# Mutating a nanobody against a ubiquitin-like domain-containing protein

The target was a ubiquitin-like domain-containing protein from Salmoninae, possibly a single domain of it.

Target sequence: LGNIKISIVNGLRGEIMEIDVGHSEEEMNNTTVLQLKQKISQRLPGWDIDTLTMKYTYKTLEDSRLLSCYGIQDKSLIHLVLDKYRK

Starting nanobody, numbered sequentially along the chain: QVQLQESGGGLEQPGGSLRLSCATSGVIDRILESGWYRQAPGKQRELVATFPSTGITNYADFVEGRFTISRDNAKNTVYLQMNGLRPEDTAVYYCHAFVELRASGKLKLYWGQGTQVTVSS

Modelled complex:
């Protein structure tokens, strides 16, 4: 089985990265937003993850919620926004 | 390979309207999401609206019901209808397409070059 991958776009630079969130829908469905943020921070070690806001369908993703609660699935695109640079 | 071209920007009065277009050309691929970002001088690029393949459109809070994103599948063109324009809407507007490439199965994000929208104060 292939990995479940979520694409992350950094709107400031227009860059995209892929994050593996498991090998099955079950693993992905048991992944929290915080766990995803931790995977992202491993790719962006100079960034303060606490200042990053993730948005999917314009909902701000809450750390303790499962990705599946927002309808996030394989090939989903999540938008990163820096809170301290947002109005 | 996918290419995006924006058009429809220009100068408008407060309360006016503009319709932005984003034509997609190139090899036929599966578009998973289309959308619009904007960037005003001295500010970060910010998300305006998305049109995912599911068809459920989404808008940033600052849109406040004034903009409508739509797609004409026959023309592979995404539109942003902008009504009730305000000076704070002044920005370069960029369309994007999040695409699954048929040849490789890879996911790519394509951007247009941008179209300027200016709303006089």
């Amino acid at each position: 089985l292939g990995n479940i991958k979520i694409s992350i776009v950094n709107g400031l630079r227009g860059e995209i990265m892929e994050i593996d969130v498991g090998h099955s829908e079950e693993e992905m469905n048991n992944t929290t937003v915080l766990q995803l943020k931790q995977k992202i921070s491993q790719r962006l070690p100079g960034w303060d993850i606490d200042t990053l806001t993730m948005k999917y369908t314009y909902k701000t993703l809450e750390d303790s919620r499962l990705l599946s609660c927002y309808g996030i699935q394989d090939k989903s695109l999540i938008h990163l926004v820096l809170d301290k640079y947002r109005k | 390979q996918v290419q995006l071209q924006e058009s429809g920007g220009g100068l408008e009065q407060p309360g006016g309207s503009l319709r932005l277009s984003c034509a997609t050309s190139g090899v036929i691929d599966r578009i998973l999401e289309s959308g619009w970002y904007r960037q005003a001088p001295g500010k970060q690029r910010e998300l305006v609206a998305t049109f995912p393949s599911t068809g459920i459109t989404n808008y940033a809070d600052f849109v406040e019901g004034r903009f409508t994103i739509s797609r004409d599948n026959a023309k592979n063109t995404v539109y942003l209808q902008m009504n009730g324009l305000r000076p704070e809407d002044t920005a370069v507007y960029y369309c994007h397409a999040f695409v699954e490439l048929r040849a490789s199965g890879k996911l790519k994000l394509y951007w247009g070059q941008g179209t300027q929208v200016t709303v006089s104060s």

All structures and binding effects here were computed rather than measured, and they may be mistaken.

Step 1. Leu107→Gln, in the binder's CDR3, was predicted to destabilize the complex greatly. The leucine had rested against target Lys75, and with glutamine the nanobody could not be placed reliably on the target. Lysine has a long hydrocarbon stem beneath its charge, which a polar amide may cover less well than leucine does. The starting design remained the parent.

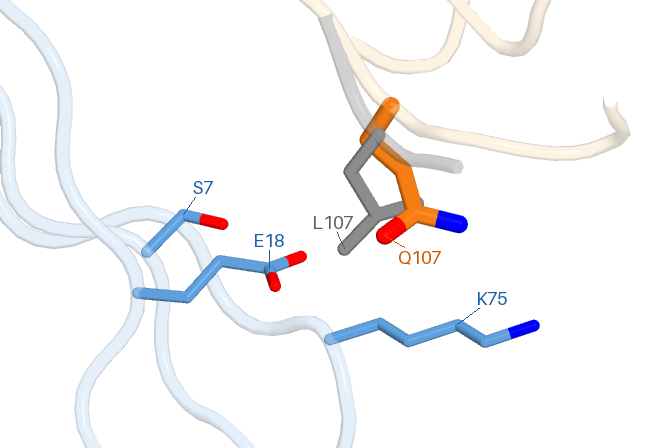
Leu107→Gln near target Ser7, Glu18 and Lys75, with the old side chain in gray, the new one in orange and target residues in blue. Only one of the repeated predictions is pictured each time, with dashes for its possible hydrogen bonds; only those that persist from model to model count as bonds in the text.

Step 2. Leu32→Ile in CDR1, with Glu100→Asp and Leu107→Arg in CDR3, ranked worse than the parent. All three original residues had touched target Lys75, and Glu100 had formed a salt bridge with it. The variant gave no trustworthy binding geometry. A shorter acid might reach the lysine poorly and an arginine might repel it, but the effects could not be separated.

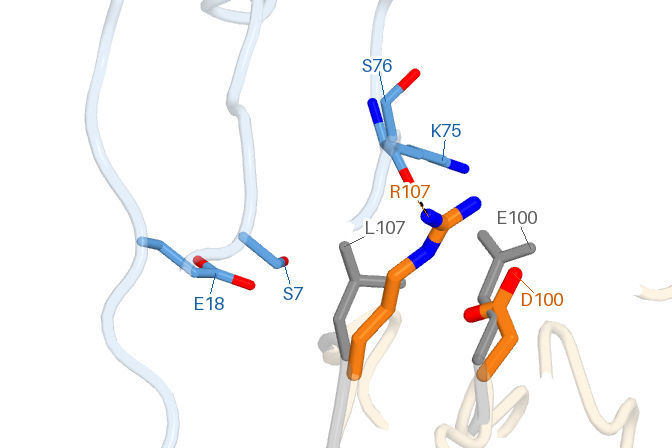
Leu107→Arg and Glu100→Asp, with target Ser7, Glu18, Lys75 and Ser76.

Step 3. Asn58→Gly, in CDR2, came out ahead in the prediction. The asparagine had lain against target Thr57 and Tyr58, which glycine only grazed. The backbone hydrogen bonds from binder Ala49 and Thr50 to target Tyr58 also disappeared, as did the contact of binder Arg45 with target Gly11. These losses did not explain a gain, though removing the side chain may have eased the fit against this target loop. The variant became the parent.

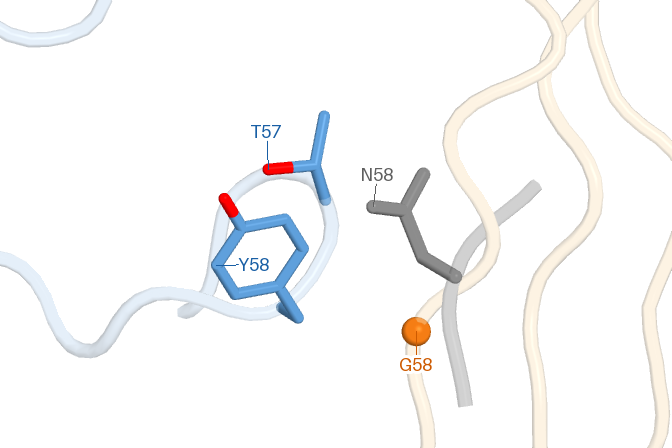
Asn58→Gly beside target Thr57 and Tyr58.

Step 4. With Glu100→Pro in CDR3, predicted affinity was far lower. Glutamate had offered target Lys75 both a packing surface and an opposite charge, whereas the proline variant had no dependable placement. Proline cannot make the salt bridge and also restricts the backbone, so the cost may have come from both charge and loop shape.

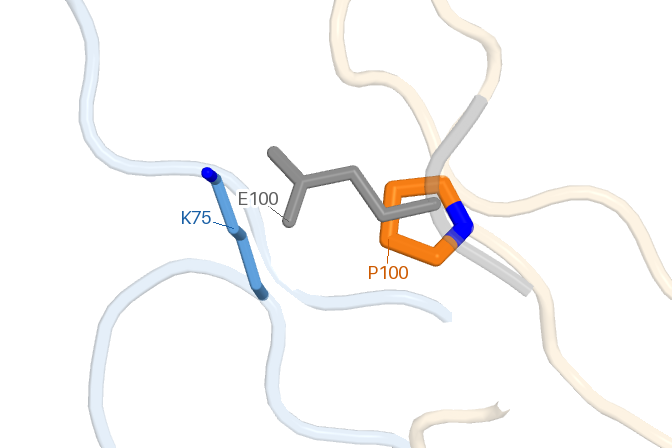
Glu100→Pro near target Lys75, with the variant laid onto the parent's pose.

Step 5. Leu32→Trp, Pro52→Tyr and His96→Leu, one in each CDR, together had a negative predicted effect. Pro52 had only brushed target Thr57, while tyrosine packed against it and hydrogen-bonded to its backbone. Binder positions 32 and 96 stayed in marginal contact with target Lys75 and His79, respectively. The contacts gave no clear reason for the decline, and no single mutation could be blamed.

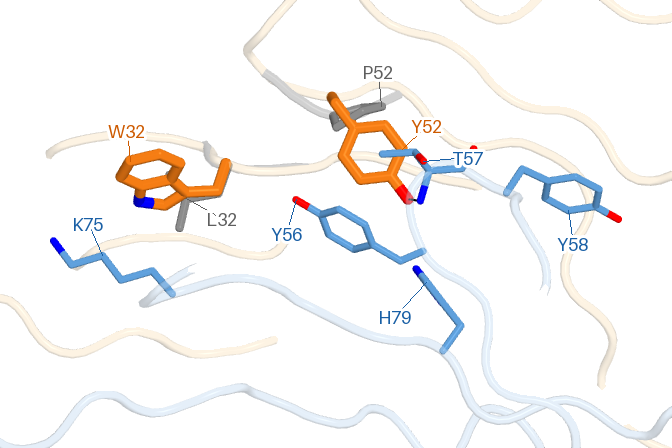
Pro52→Tyr and Leu32→Trp, with target Tyr56, Thr57, Tyr58, Lys75 and His79.

Step 6. Glu33→Tyr, in CDR1, ranked far worse. The glutamate had hydrogen-bonded to target His79, whereas tyrosine bonded to target Tyr56 and leaned on Leu77. Elsewhere, binder Gln44 gained a hydrogen bond to the backbone of target Leu82, and binder Tyr37 lost its contact with target Gly11. The new interactions apparently could not replace the pairing of acid and histidine, and the bulky ring may have shifted the nanobody.

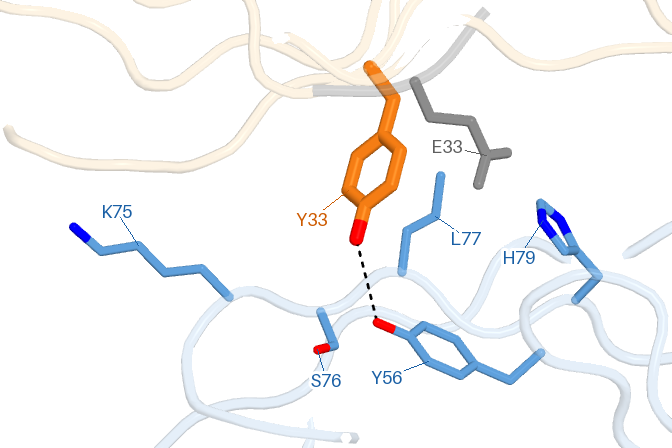
Glu33→Tyr among target Tyr56, Lys75, Ser76, Leu77 and His79.

Step 7. Ile56→Glu and Tyr59→Phe in CDR2, combined with Leu107→Phe in CDR3, came out far behind in the prediction. Binder Ile56 had packed against target Tyr58, but glutamate found no lasting partner. Phe59 skimmed that same tyrosine and Phe107 lay against target Lys75, much as their predecessors had. Trading a hydrophobic contact for a charge was a plausible cause, although either phenylalanine could have contributed.

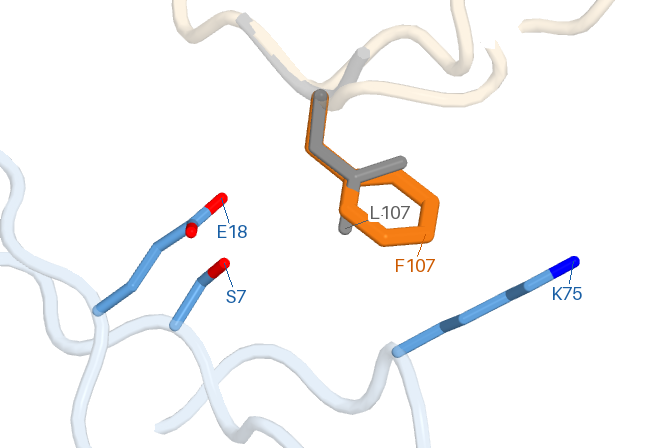
Leu107→Phe near target Ser7, Glu18 and Lys75.

Step 8. Glu100→Tyr was predicted to destabilize the complex. The ring preserved this CDR3 position's packing against target Lys75, but the salt bridge was gone. Together with the proline result, this suggested that the negative charge mattered and that simply covering the lysine was not enough.

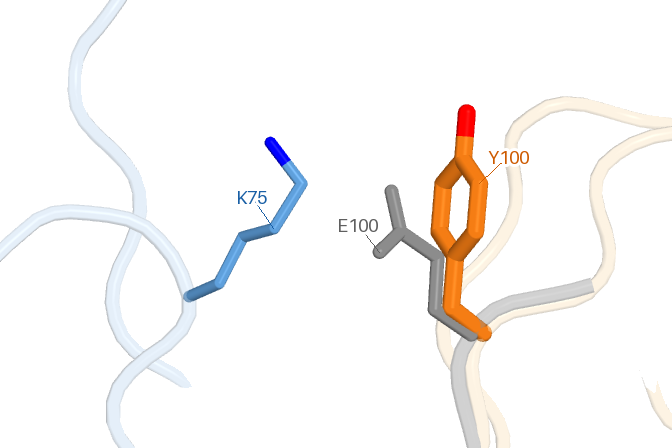
Glu100→Tyr beside target Lys75.

Step 9. Thr54→Ser in CDR2, with His96→Tyr and Ala103→Gly in CDR3, raised the predicted affinity. His96 had scarcely reached target His79, whereas the longer tyrosine both packed against it and hydrogen-bonded to it. Binder positions 54 and 103 had no persistent target contact before or after. Tyr96 was therefore the likeliest source of the gain, though it was not tested alone. All three mutations were carried into the new parent.

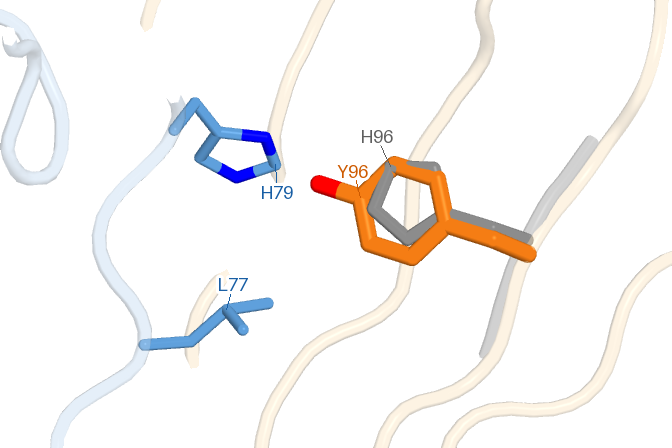
His96→Tyr with target Leu77 and His79.

Step 10. Gly58→Asp, in CDR2, had a strongly negative predicted effect. Glycine had hardly touched target Tyr58, while aspartate pressed against both it and Thr57. A carboxylate is costly to strip of water, and these neutral target residues offered no opposite charge in return, which may explain why the added contact was unfavorable.

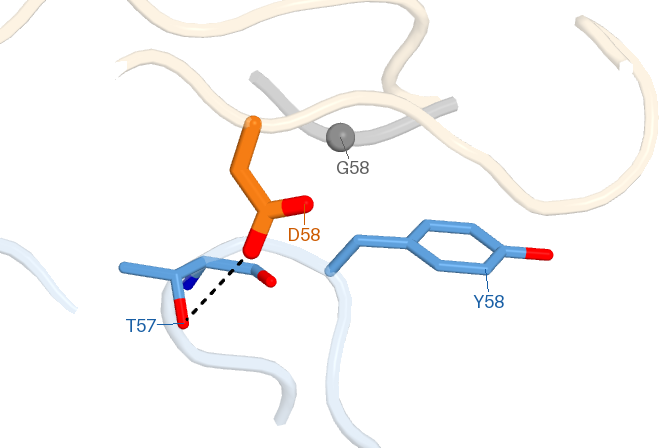
Gly58→Asp beside target Thr57 and Tyr58.

Step 11. Gly58→Tyr ranked worse than the parent. Where glycine had made almost no contact, the ring lay against target Lys55, Thr57 and Tyr58, and binder Ile56 gained packing against target Tyr58. Asparagine, aspartate and tyrosine had now all made more contact than glycine and all ranked below it. The site seemed to favor either an empty space or the backbone freedom that glycine allows.

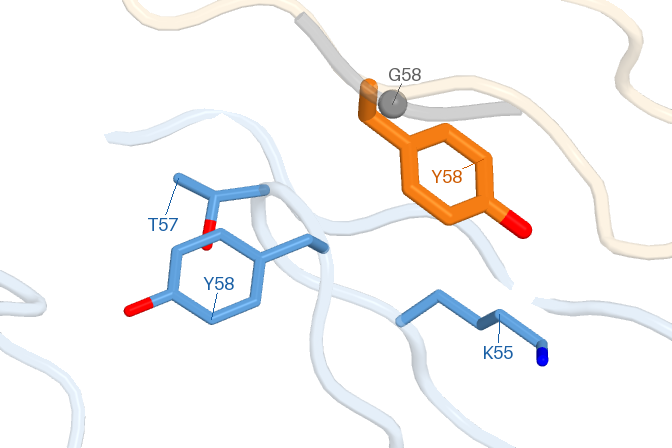
Gly58→Tyr with target Lys55, Thr57 and Tyr58.

Step 12. Pro52→Leu, in CDR2, was predicted to stabilize the complex. Proline had only grazed target Thr57, but leucine settled against both Tyr56 and Thr57 of the target, and binder Ile56 also gained contact with Thr57. A longer, flexible hydrophobic side chain probably fitted the aromatic ring and the threonine's methyl group better. This variant became the parent.

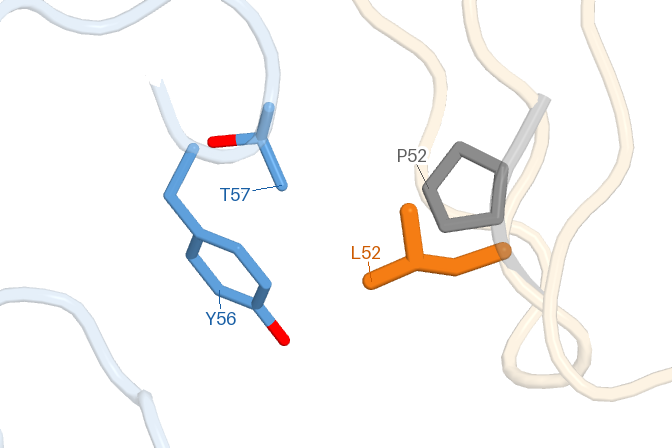
Pro52→Leu beside target Tyr56 and Thr57.

Step 13. Leu32→Ile in CDR1, Ser54→Thr in CDR2 and Gly105→Arg in CDR3 together came out behind in the prediction. Position 32 stayed at the fringe of target Lys75, and the other two had no stable target contact in either form. Binder Phe98, however, lost its packing against target Ile16. That hinted at an indirect effect on a hydrophobic contact, without showing which mutation was responsible.

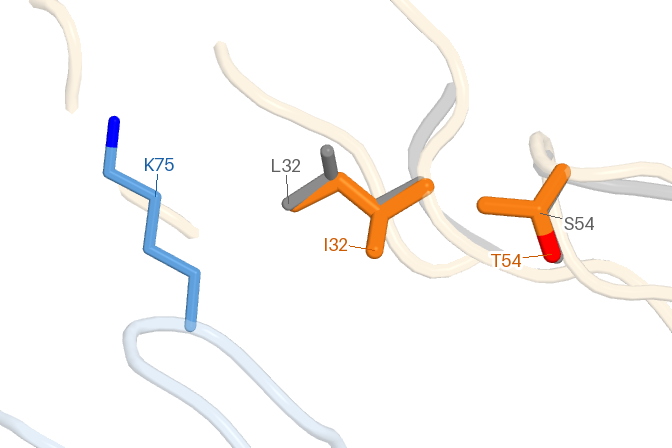
Leu32→Ile and Ser54→Thr, with target Lys75.

Step 14. Gly105→Arg alone left the predicted affinity essentially unchanged, and the parent was kept. Neither glycine nor arginine held a contact with the target, so this part of CDR3 appeared to have room for a large, charged side chain. By itself, the mutation did not account for the decline in step 13.

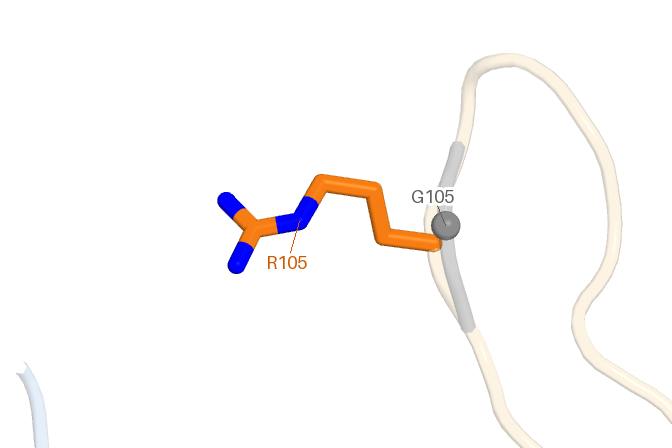
Gly105→Arg, with no target residue close enough to be drawn.

Step 15. Ile56→Arg in CDR2, with Gly103→Arg and Lys106→Ser in CDR3, ranked worse. Arg56 kept the isoleucine's contact with target Thr57 and added a hydrogen bond to it, while positions 103 and 106 still did not engage the target. Binder Arg45 and Glu100 gained packing against target Gly11 and Lys75, respectively, but binder Leu52 lost its contact with target Tyr56. That hydrophobic loss may have outweighed the gains, though the three mutations were not separated.

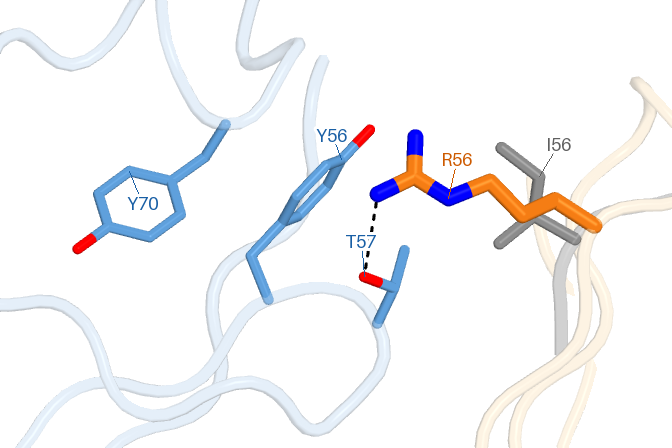
Ile56→Arg near target Tyr56, Thr57 and Tyr70.

Step 16. Leu32→Glu, in CDR1, lowered the predicted affinity sharply. Leucine had only brushed target Lys75, and glutamate formed no lasting contact despite its complementary charge. Farther away, binder Leu47, Leu52 and Ile56 lost their packing against target Tyr58, Tyr56 and Thr57, respectively. A charge here may have disturbed the binder's loops or their seating on the target.

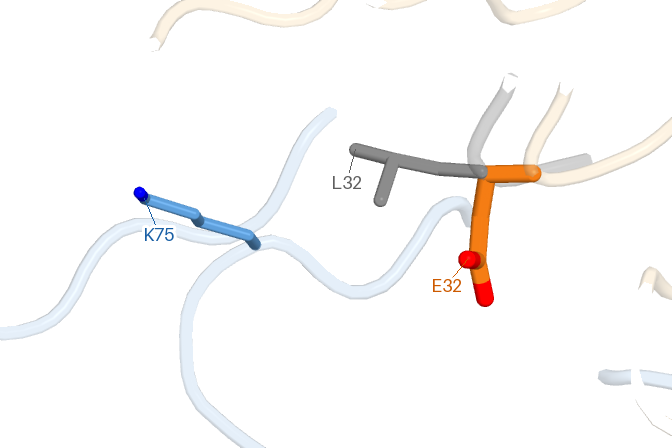
Leu32→Glu near target Lys75.

Step 17. Leu32→Ile alone ranked about level with the parent and was not carried forward. Like leucine, isoleucine made only glancing contact with target Lys75, suggesting that a similar aliphatic side chain served equally well. Since Gly105→Arg had also been neutral, the decline in step 13 probably came from Ser54→Thr or from the mutations acting together.

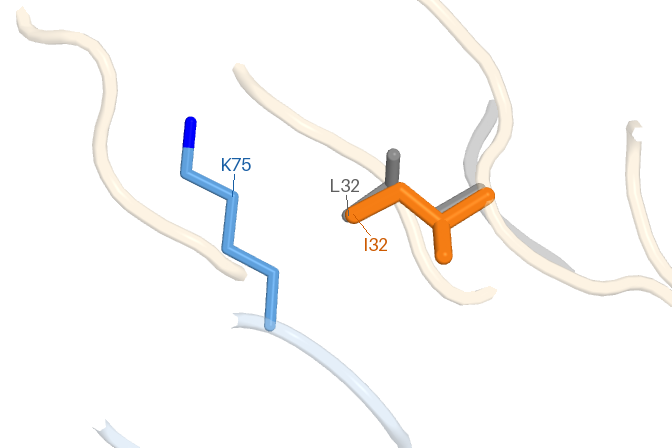
Leu32→Ile near target Lys75.

Step 18. Arg30→Ala, in CDR1, had no appreciable predicted effect, so the parent stayed. Arginine had placed a positive charge close to target Lys75. Alanine removed it and made no regular contact of its own, while binder Leu32 gained packing against the lysine. The apparent repulsion may have cost little, perhaps because both long side chains could turn toward solvent.

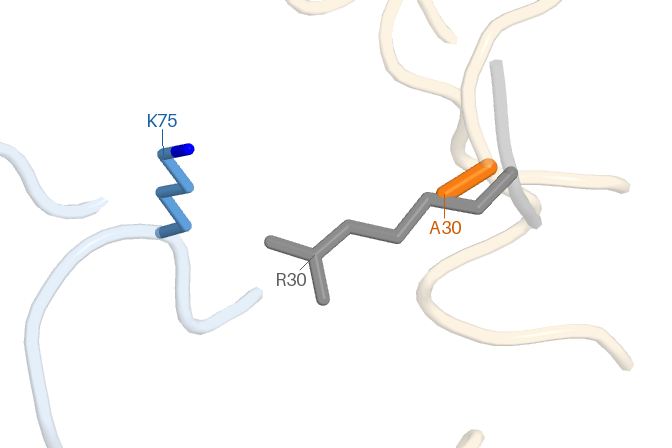
Arg30→Ala near target Lys75.

The best design overall was the one from step 12, carrying Pro52→Leu, Thr54→Ser, Asn58→Gly, His96→Tyr and Ala103→Gly. It ranked far better than the start, and its interface was predicted with confidence.

Final sequence: QVQLQESGGGLEQPGGSLRLSCATSGVIDRILESGWYRQAPGKQRELVATFLSSGITGYADFVEGRFTISRDNAKNTVYLQMNGLRPEDTAVYYCYAFVELRGSGKLKLYWGQGTQVTVSS

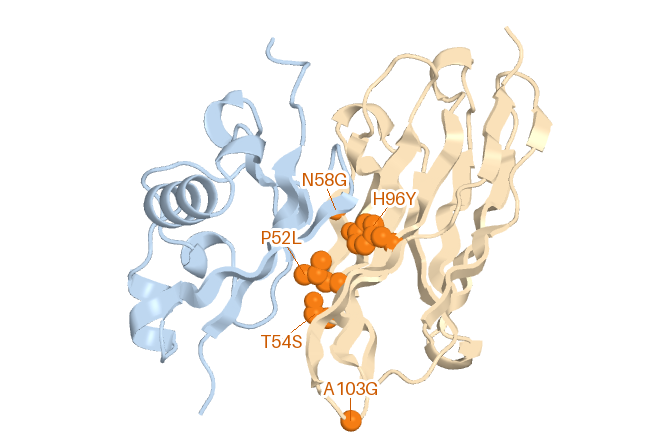
The whole final complex, with the target in pale blue, the binder in pale orange and the side chains that differ from the start as orange spheres.

The predictions favored a binder that met target Lys75 with both an acid and a hydrophobic side chain, here Glu100 and Leu107. Around target His79, they favored hydrogen-bonding partners with enough reach: Glu33, framework Tyr37 and probably Tyr96. Against the target's Tyr56–Tyr58 loop, they favored aliphatic packing from Leu52, accompanied by Leu47, Ile56 and Ala60, with glycine at binder position 58.

Much of the remaining interface was nonpolar. Binder Phe98 and Leu109 covered the target strand surface formed by Ser7, Val9, Ile16 and Leu77. In the framework, Trp111 packed against target Gly14 and hydrogen-bonded to its backbone, while Gln44 and Arg45 rested on target Leu12. These binder positions were never mutated, so their preferences remained untested.

The predictions argued against removing the acids at binder positions 33 and 100, placing glutamine at 107 or glutamate at 32, and filling position 58, especially with aspartate. The single mutations at 30 and 105 made little difference. Added contacts often came with a worse ranking, so the favored approach was to preserve the partners of target Lys75 and His79 and add hydrophobic packing where it fitted, as at binder position 52.